User: What surface of the target does this binder cover? The target is the C-terminal domain of a DNA primase/nucleoside triphosphatase from Bacillales, or part of it, and the binder is an 83-residue minibinder.
Target sequence: MIEKFIEENIESDVKSFETIDDLYKRYLCFCEVNGLEALTKRMLNNRLSKLNVGVRHKRMRNYSLEYDRQGVKLLPCKY
Starting design: GKKFKIDVDEFAEVLEKMLKSVPPEKAAEIKRIIKEEAKKAYTAKDALKILGKILEVQRDSDNEEFDKNMRRLIKMVKKAESQ

Computed backbone of the complex, before any changes:
């Protein structure tokens, strides 16, 4: 099911990145539409790493760590 | 300028734990950043810039212990800035 989420929602783009928050938000929509129980954000991010969907990345923002994936772009939302 | 006060012993303790969580060559790079930058760090913004440079050393890593200690250091800087 993660593979279907990726196929329908994510494209490779070496100059793009998406926050894990935005990726997870879309993933929750995918799970709702497909009647699936969602993984946690951490589990999703780990699965994307195992499938080589972008590269995990982190940076400091607003006194916090922001996590994202480099080299991916979300397709327009169809939900 | 804005006075910047932080618990130096607590900060050093957290930083040491963070350094032990990374490979030796990365720890050496982080120590070099601290040595070069700390002598000109007078404000919370200076401290955050240093922490940002340290984070860059590990930006692609999946290292929960490093991240935990980095968040602690950031929180200490934020707390000191607000006082």
């Amino acid at each position: 099911m993660i593979e279907k989420f990726i196929e329908e929602n994510i494209e490779s783009d070496v100059k793009s990145f998406e926050t894990i928050d935005d990726l997870y938000k879309r993933y929750l929509c995918f799970c709702e539409v497909n009647g699936l129980e969602a993984l946690t954000k951490r589990m999703l991010n780990n699965r994307l790493s195992k499938l080589n969907v972008g590269v995990r990345h982190k940076r400091m923002r607003n006194y916090s760590l922001e996590y994202d994936r480099q080299g991916v772009k979300l397709l327009p939302c169809k939900y | 300028g804005k006075k910047f006060k932080i618990d130096v012993d607590e900060f050093a303790e957290v930083l040491e734990k963070m350094l032990k969580s990374v490979p030796p060559e990365k720890a050496a790079e982080i120590k070099r950043i601290i040595k070069e930058e700390a002598k000109k760090a007078y404000t919370a913004k200076d401290a955050l810039k240093i922490l940002g440079k340290i984070l860059e050393v590990q930006r692609d890593s999946d290292n929960e212990e490093f991240d935990k200690n980095m968040r602690r250091l950031i929180k200490m800087v934020k707390k000191a800035e607000s006082q």

Reply: Mostly an exposed pair of strands. The binder meets target residues V55 to M60 on one strand, S64, L65 and Y67 on the next, and Y63 in the loop between, with R42 and N46 on a nearby helix. The patch mixes positive charge (R56, K58) with greasy and aromatic side chains (M60, Y63, L65). The binder answers with helix 3, helix 4 and the loop joining them. L48, L55, M70 and I74 supply greasy contacts, while D62 and D67 form salt bridges with target R56 and K58. Every structure here is computed, and every verdict comes from predicted interface quality, not from a measured affinity.

User: Start with L55H, on helix 3. How does that mutant do?

Reply: L55H is expected to reduce affinity sharply, so the template is unchanged. L55 packs on target K58, R59, M60 and L65. With histidine there, the model no longer settles on a defined placement for the binder. A likely reason is that a more polar ring suits this greasy contact less well than leucine.

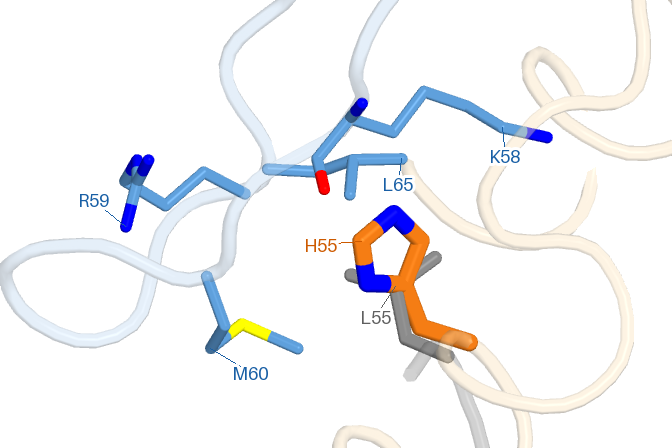
Close-up of L55H, with the old side chain in gray, the new one in orange and target residues K58, R59, M60 and L65 in blue. Dashes in these pictures mark polar contacts in a single prediction; some don't hold up in repeat predictions, and the text doesn't count them.

User: And F66Y, near the start of helix 4?

Reply: F66Y underperforms the template in silico, by a plain margin, and is not kept. F66 only grazes target K58, and the tyrosine mutant has no reliably predicted pose. So slight a contact does not explain the loss.

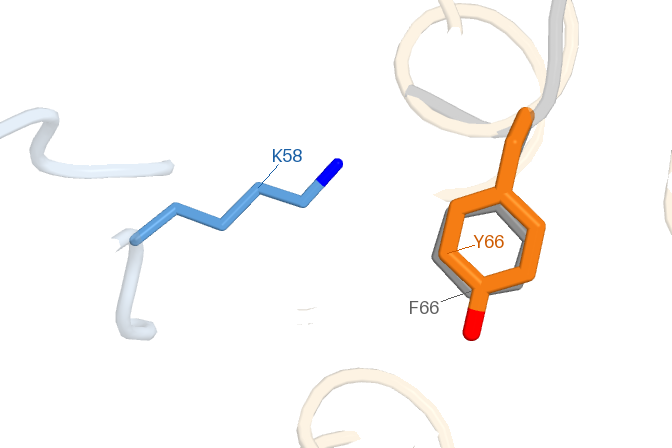
Close-up of F66Y beside target residue K58.

User: What about four substitutions at once, L51V + R71F + K78V + E81I?

Reply: Computed binding goes down, and the template stays. R71 packs on target L65 and hydrogen-bonds to Y67, K78 packs on Y63, E81 hydrogen-bonds to Y63, and L51 lightly touches M60. The mutant's placement is too uncertain to read new contacts. Three of the substitutions swap charged side chains for greasy ones, which may cost polar contacts, but the set cannot show which change matters.

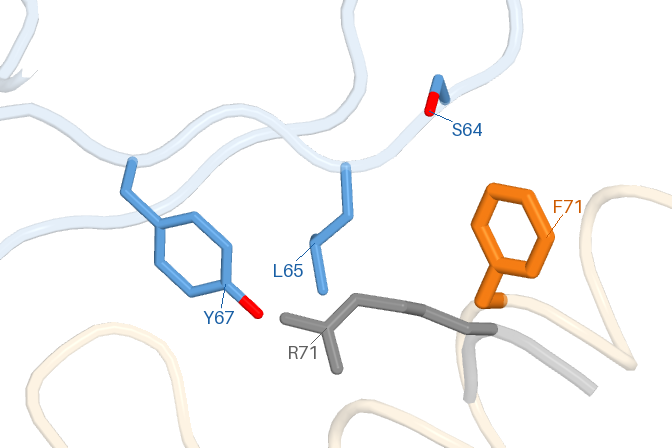
Close-up of R71F from the four-substitution mutant, with target residues S64, L65 and Y67.

User: Next is Q58V, at the end of helix 3.

Reply: Q58V is predicted to leave affinity about where it was, so the template does not change. Q58 makes a hydrogen bond to target K58 through its backbone. In the mutant that bond is no longer seen, and V58 touches K58 only lightly. The glutamine side chain has no listed contact of its own, which may be why replacing it matters little.

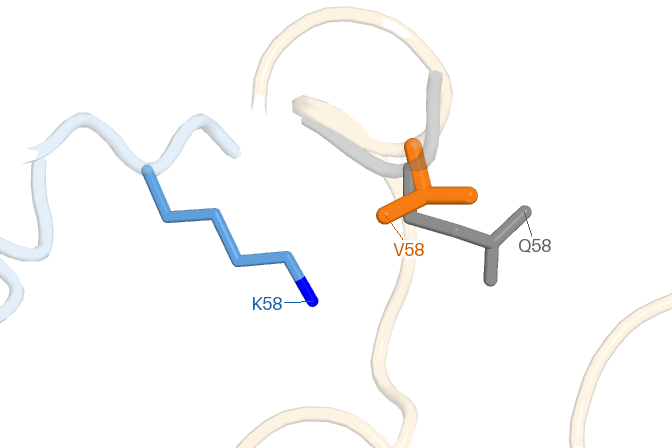
Close-up of Q58V beside target residue K58.

User: Back to position 55: does L55W, a larger greasy side chain, behave differently from histidine?

Reply: No, L55W is also expected to hurt, and by a wide margin; leucine stays. The contacts at stake are the same, target K58, R59, M60 and L65, and again no dependable pose emerges. Since tryptophan is hydrophobic, its bulk is the likelier problem.

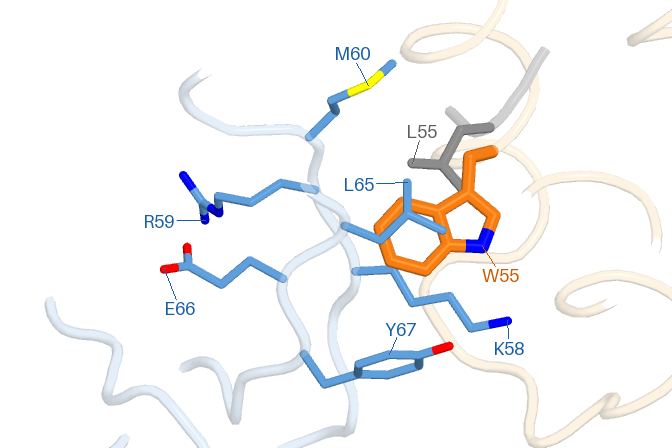
Close-up of L55W, with target residues K58, R59, M60, L65, E66 and Y67.

User: How about D67P, on helix 4?

Reply: Computed binding drops steeply with D67P, and the template is kept. D67 packs on target K58, L65 and Y67, forms a salt bridge with K58 and hydrogen-bonds to Y67. The mutant has no trustworthy pose. The missing acid, proline's tendency to disrupt helices, or both could account for this.

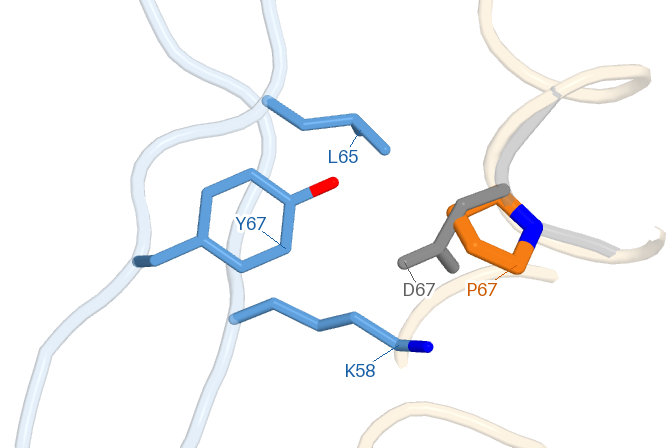
Close-up of D67P, laid onto the earlier design's pose, with target residues K58, L65 and Y67.

User: Then D60H, in the loop between the two helices?

Reply: D60H strongly outperforms the template in silico and becomes the new template. D60 merely brushes target R56 and H57. H60 packs on V55 and H57, and its side chain hydrogen-bonds to the backbone of R56. The gain plausibly comes from a larger, aromatic side chain that can still hydrogen-bond.

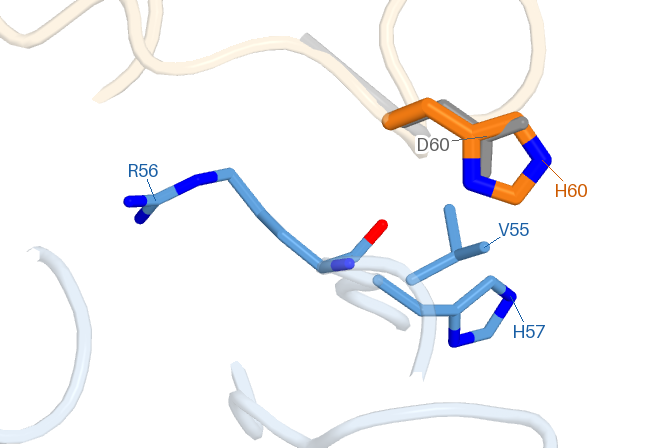
Close-up of D60H, with target residues V55, R56 and H57.

User: With H60 in place, what does D67R do?

Reply: D67R is expected to reduce affinity severely, so D67 stays. The aspartate's salt bridge with target K58 and hydrogen bond to Y67 are at risk, and the model finds no convincing pose for the mutant. Arginine would put positive charge near a positive lysine, a probable source of repulsion.

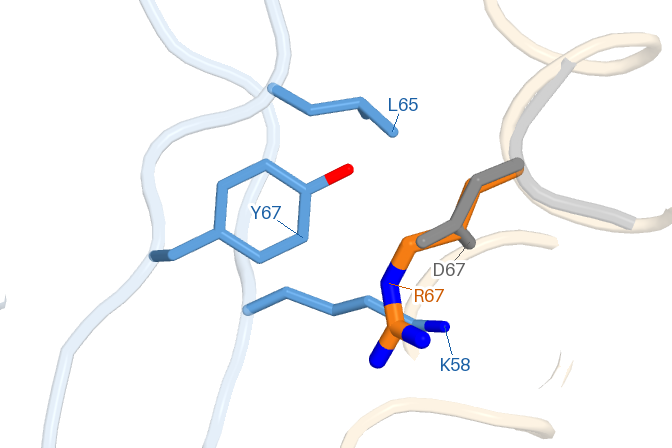
Close-up of D67R, laid onto the earlier design's pose, with target residues K58, L65 and Y67.

User: And R59A, in the loop?

Reply: R59A makes little difference to computed binding, and the template keeps R59. The arginine packs on target H57 and pairs backbone to backbone with K58. Alanine loses the packing but keeps the pairing, and binder E64 also stops packing on target R42. The retained backbone bond, which does not depend on the side chain, may explain the small effect.

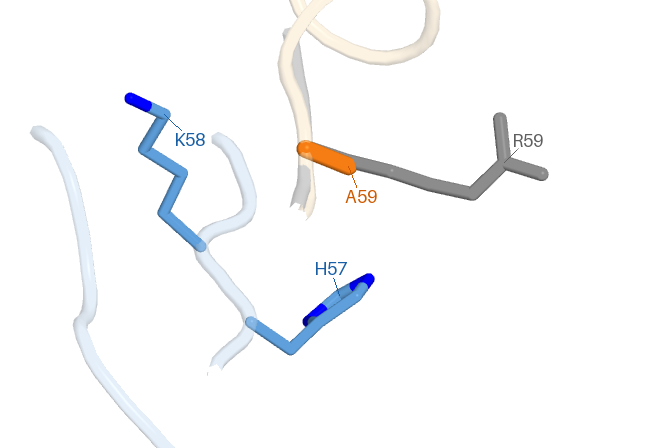
Close-up of R59A, with target residues H57 and K58.

User: What happens with L48V + R59F + S61Y + E81T?

Reply: This mutant falls far below the template in silico and is dropped. V48 keeps its contact with target Y63 but loses M60, F59 holds the contacts of R59, and T81 packs on Y63 in place of a hydrogen bond. Y61 gives up hydrogen bonds to K58, packs on R56, K58 and Y67, and bonds to N45. Meanwhile binder D62 loses its salt bridges with R42 and R56. Losing those charge pairs probably hurts, though no single substitution can be blamed.

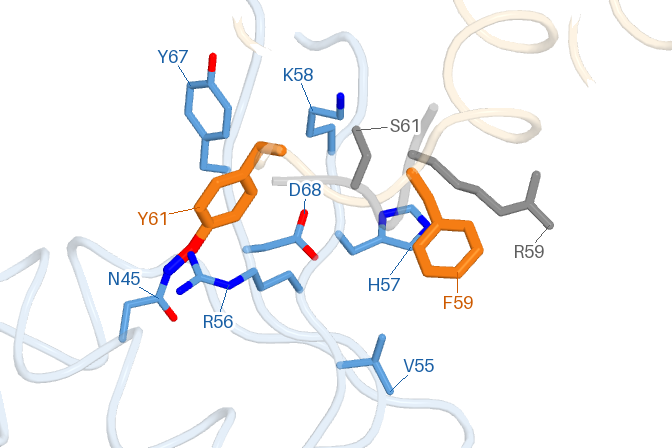
Close-up of S61Y and R59F, with target residues N45, V55, R56, H57, K58, Y67 and D68.

User: Now L48Y + H60W + I74Q + E81W?

Reply: Computed binding goes down heavily, and the template stands. W60 still packs on target V55 and H57 and adds Q70, but lacks the hydrogen bond to the backbone of R56. Y48 loses M60, Q74 trades Y63 for S64, and W81 has no steady contact. Binder D62 and E64 also lose their salt bridges with R42. Fewer polar and charged contacts may underlie the drop, but the four changes cannot be separated.

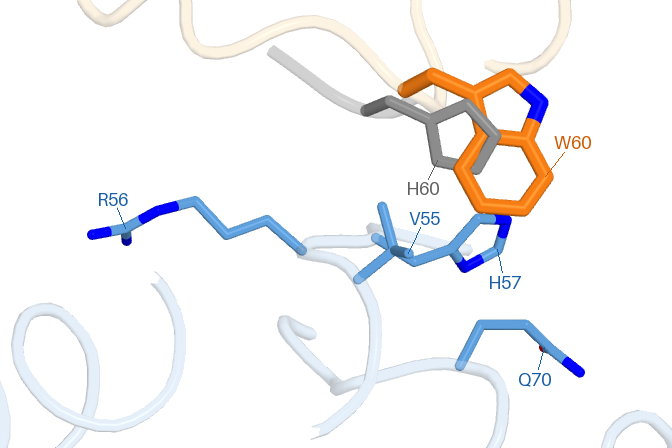
Close-up of H60W, with target residues V55, R56, H57 and Q70.

User: Consider Q58D + N63W + R71V + I74V.

Reply: It is expected to hurt badly, and nothing is carried forward. R71 packs on target L65 and bonds to Y67, I74 packs on M60 and Y63, and N63 just touches K58. The mutant's pose is unresolved. Valine at 71 cannot replace arginine's polar contact, a possible contributor, but the shares of the four remain unknown.

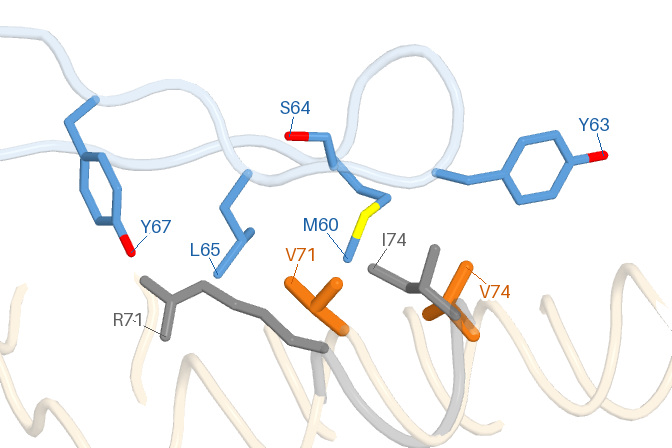
Close-up of I74V and R71V, with target residues M60, Y63, S64, L65 and Y67.

User: And I6L + R59A + I74L + K75Q?

Reply: This one is expected to enhance affinity, by a plain margin, so all four substitutions join H60 in the new template. L74 packs on target M60 and Y63 as isoleucine did, and adds S64. Q75 gains a side-chain hydrogen bond to the backbone of Y63, where K75 had no steady contact. Position 6 touches nothing before or after, and R59A alone was neutral. The new contacts at 74 and 75 probably help, though neither was tested alone. They come despite the loss of D62's salt bridge with R42 and E64's packing there.

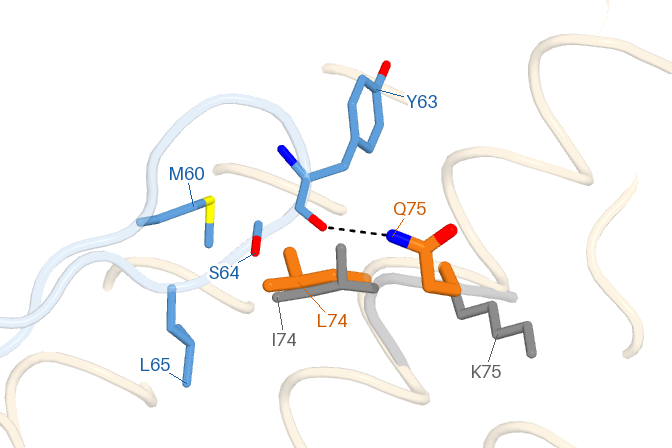
Close-up of I74L and K75Q, with target residues M60, Y63, S64 and L65.

User: On this template, what about D62H, in the loop?

Reply: D62H underperforms by a large margin in silico, so D62 remains. The aspartate packs on target R56 and forms a salt bridge with it. With histidine, no firm pose is predicted. Histidine lacks aspartate's negative charge, which likely matters beside an arginine.

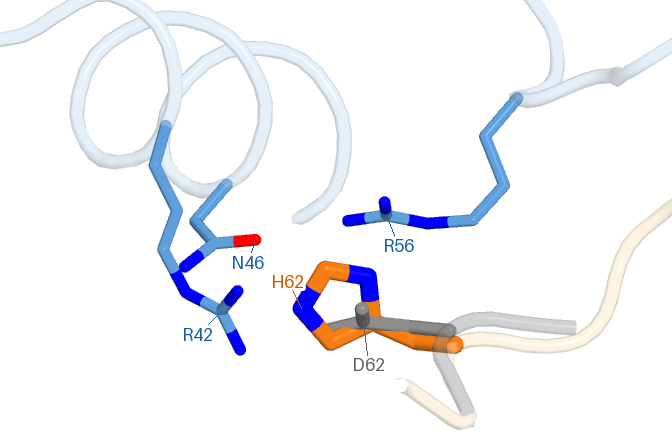
Close-up of D62H, laid onto the earlier design's pose, with target residues R42, N46 and R56.

User: And L55S + Q58R + R71Y + K78E?

Reply: Computed binding falls a long way, and the template holds. At stake are L55's packing on target K58, R59, M60 and L65, R71's contacts with L65 and Y67, and K78's packing on Y63. None can be traced in the mutant, whose placement is unclear. Small, polar serine is a poor stand-in for leucine, which may contribute, but the set does not isolate it.

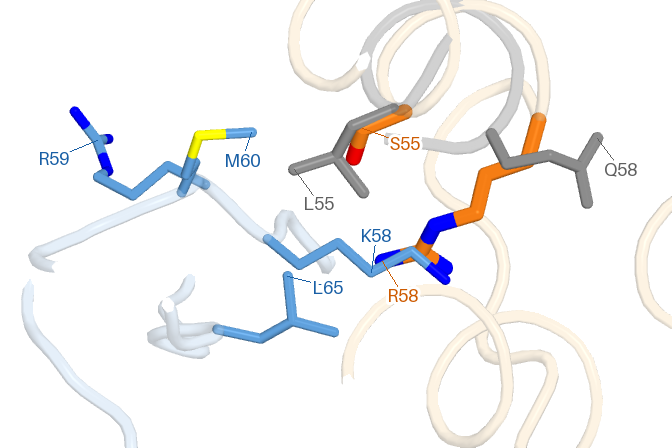
Close-up of L55S and Q58R, laid onto the earlier design's pose, with target residues K58, R59, M60 and L65.

User: How does L48E + L51F + L55W + H60Y fare?

Reply: It is expected to reduce affinity greatly, and the template is unchanged. L48 packs on target M60 and Y63, L55 on its usual four residues, and H60 on V55 and H57. The model gives no secure pose for the mutant. L55W was already harmful alone in the starting design, so it may contribute here; the other three remain unseparated.

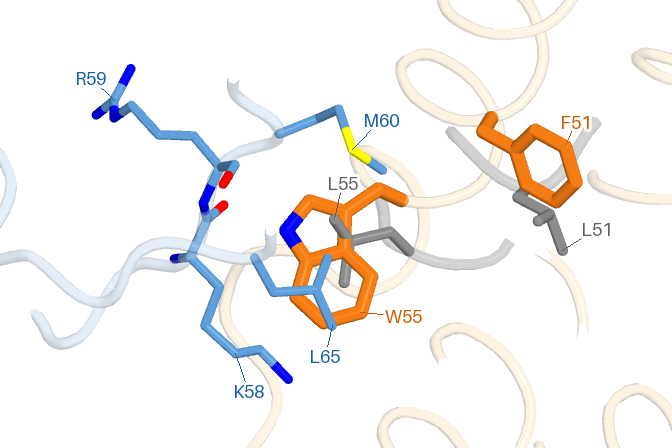
Close-up of L55W and L51F, with target residues K58, R59, M60 and L65.

User: Which design is the overall best, then?

Reply: The D60H design with I6L + R59A + I74L + K75Q added. It is predicted to be far better than the start, with a confidently modelled interface.
Final design: GKKFKLDVDEFAEVLEKMLKSVPPEKAAEIKRIIKEEAKKAYTAKDALKILGKILEVQAHSDNEEFDKNMRRLLQMVKKAESQ

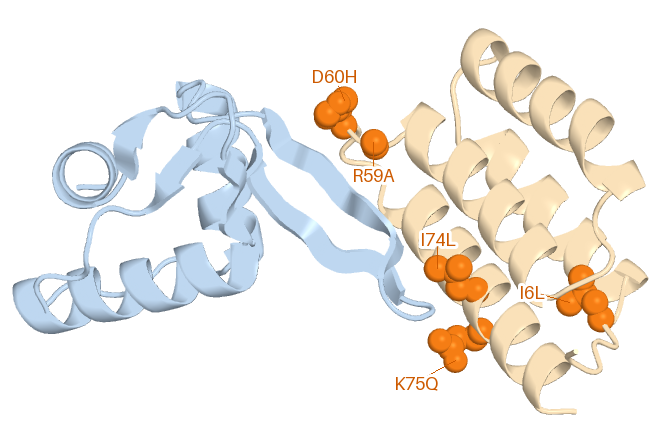
The whole final complex, with the target pale blue, the binder pale orange and the side chains that differ from the start shown as orange spheres.

User: What does this target want from a binder?

Reply: The predictions favor leucine at 55, against target K58, R59, M60 and L65: histidine and tryptophan each fail alone, and serine fails within a set. They favor acids at 62 and 67, facing R56 and K58; every replacement tried alone there loses heavily. At 60, histidine is the clear gain, while tryptophan and tyrosine appear only in losing sets.

Around M60 and Y63, greasy side chains at 48 and 74 look suitable, with leucine at 74 and glutamine at 75 favored as part of a winning set. Keeping R71, K78 and E81 is the cautious choice, since their replacements appear only in losing sets. F66 is also best left alone, though its contacts do not say why. Side chains at 58 and 59 seem more flexible: Q58V and R59A are each neutral alone.

What to avoid, then, is removing the acids that face the target's positive charges, or changing the size or polarity of the leucine at 55. Whether any of these designs truly binds remains unknown.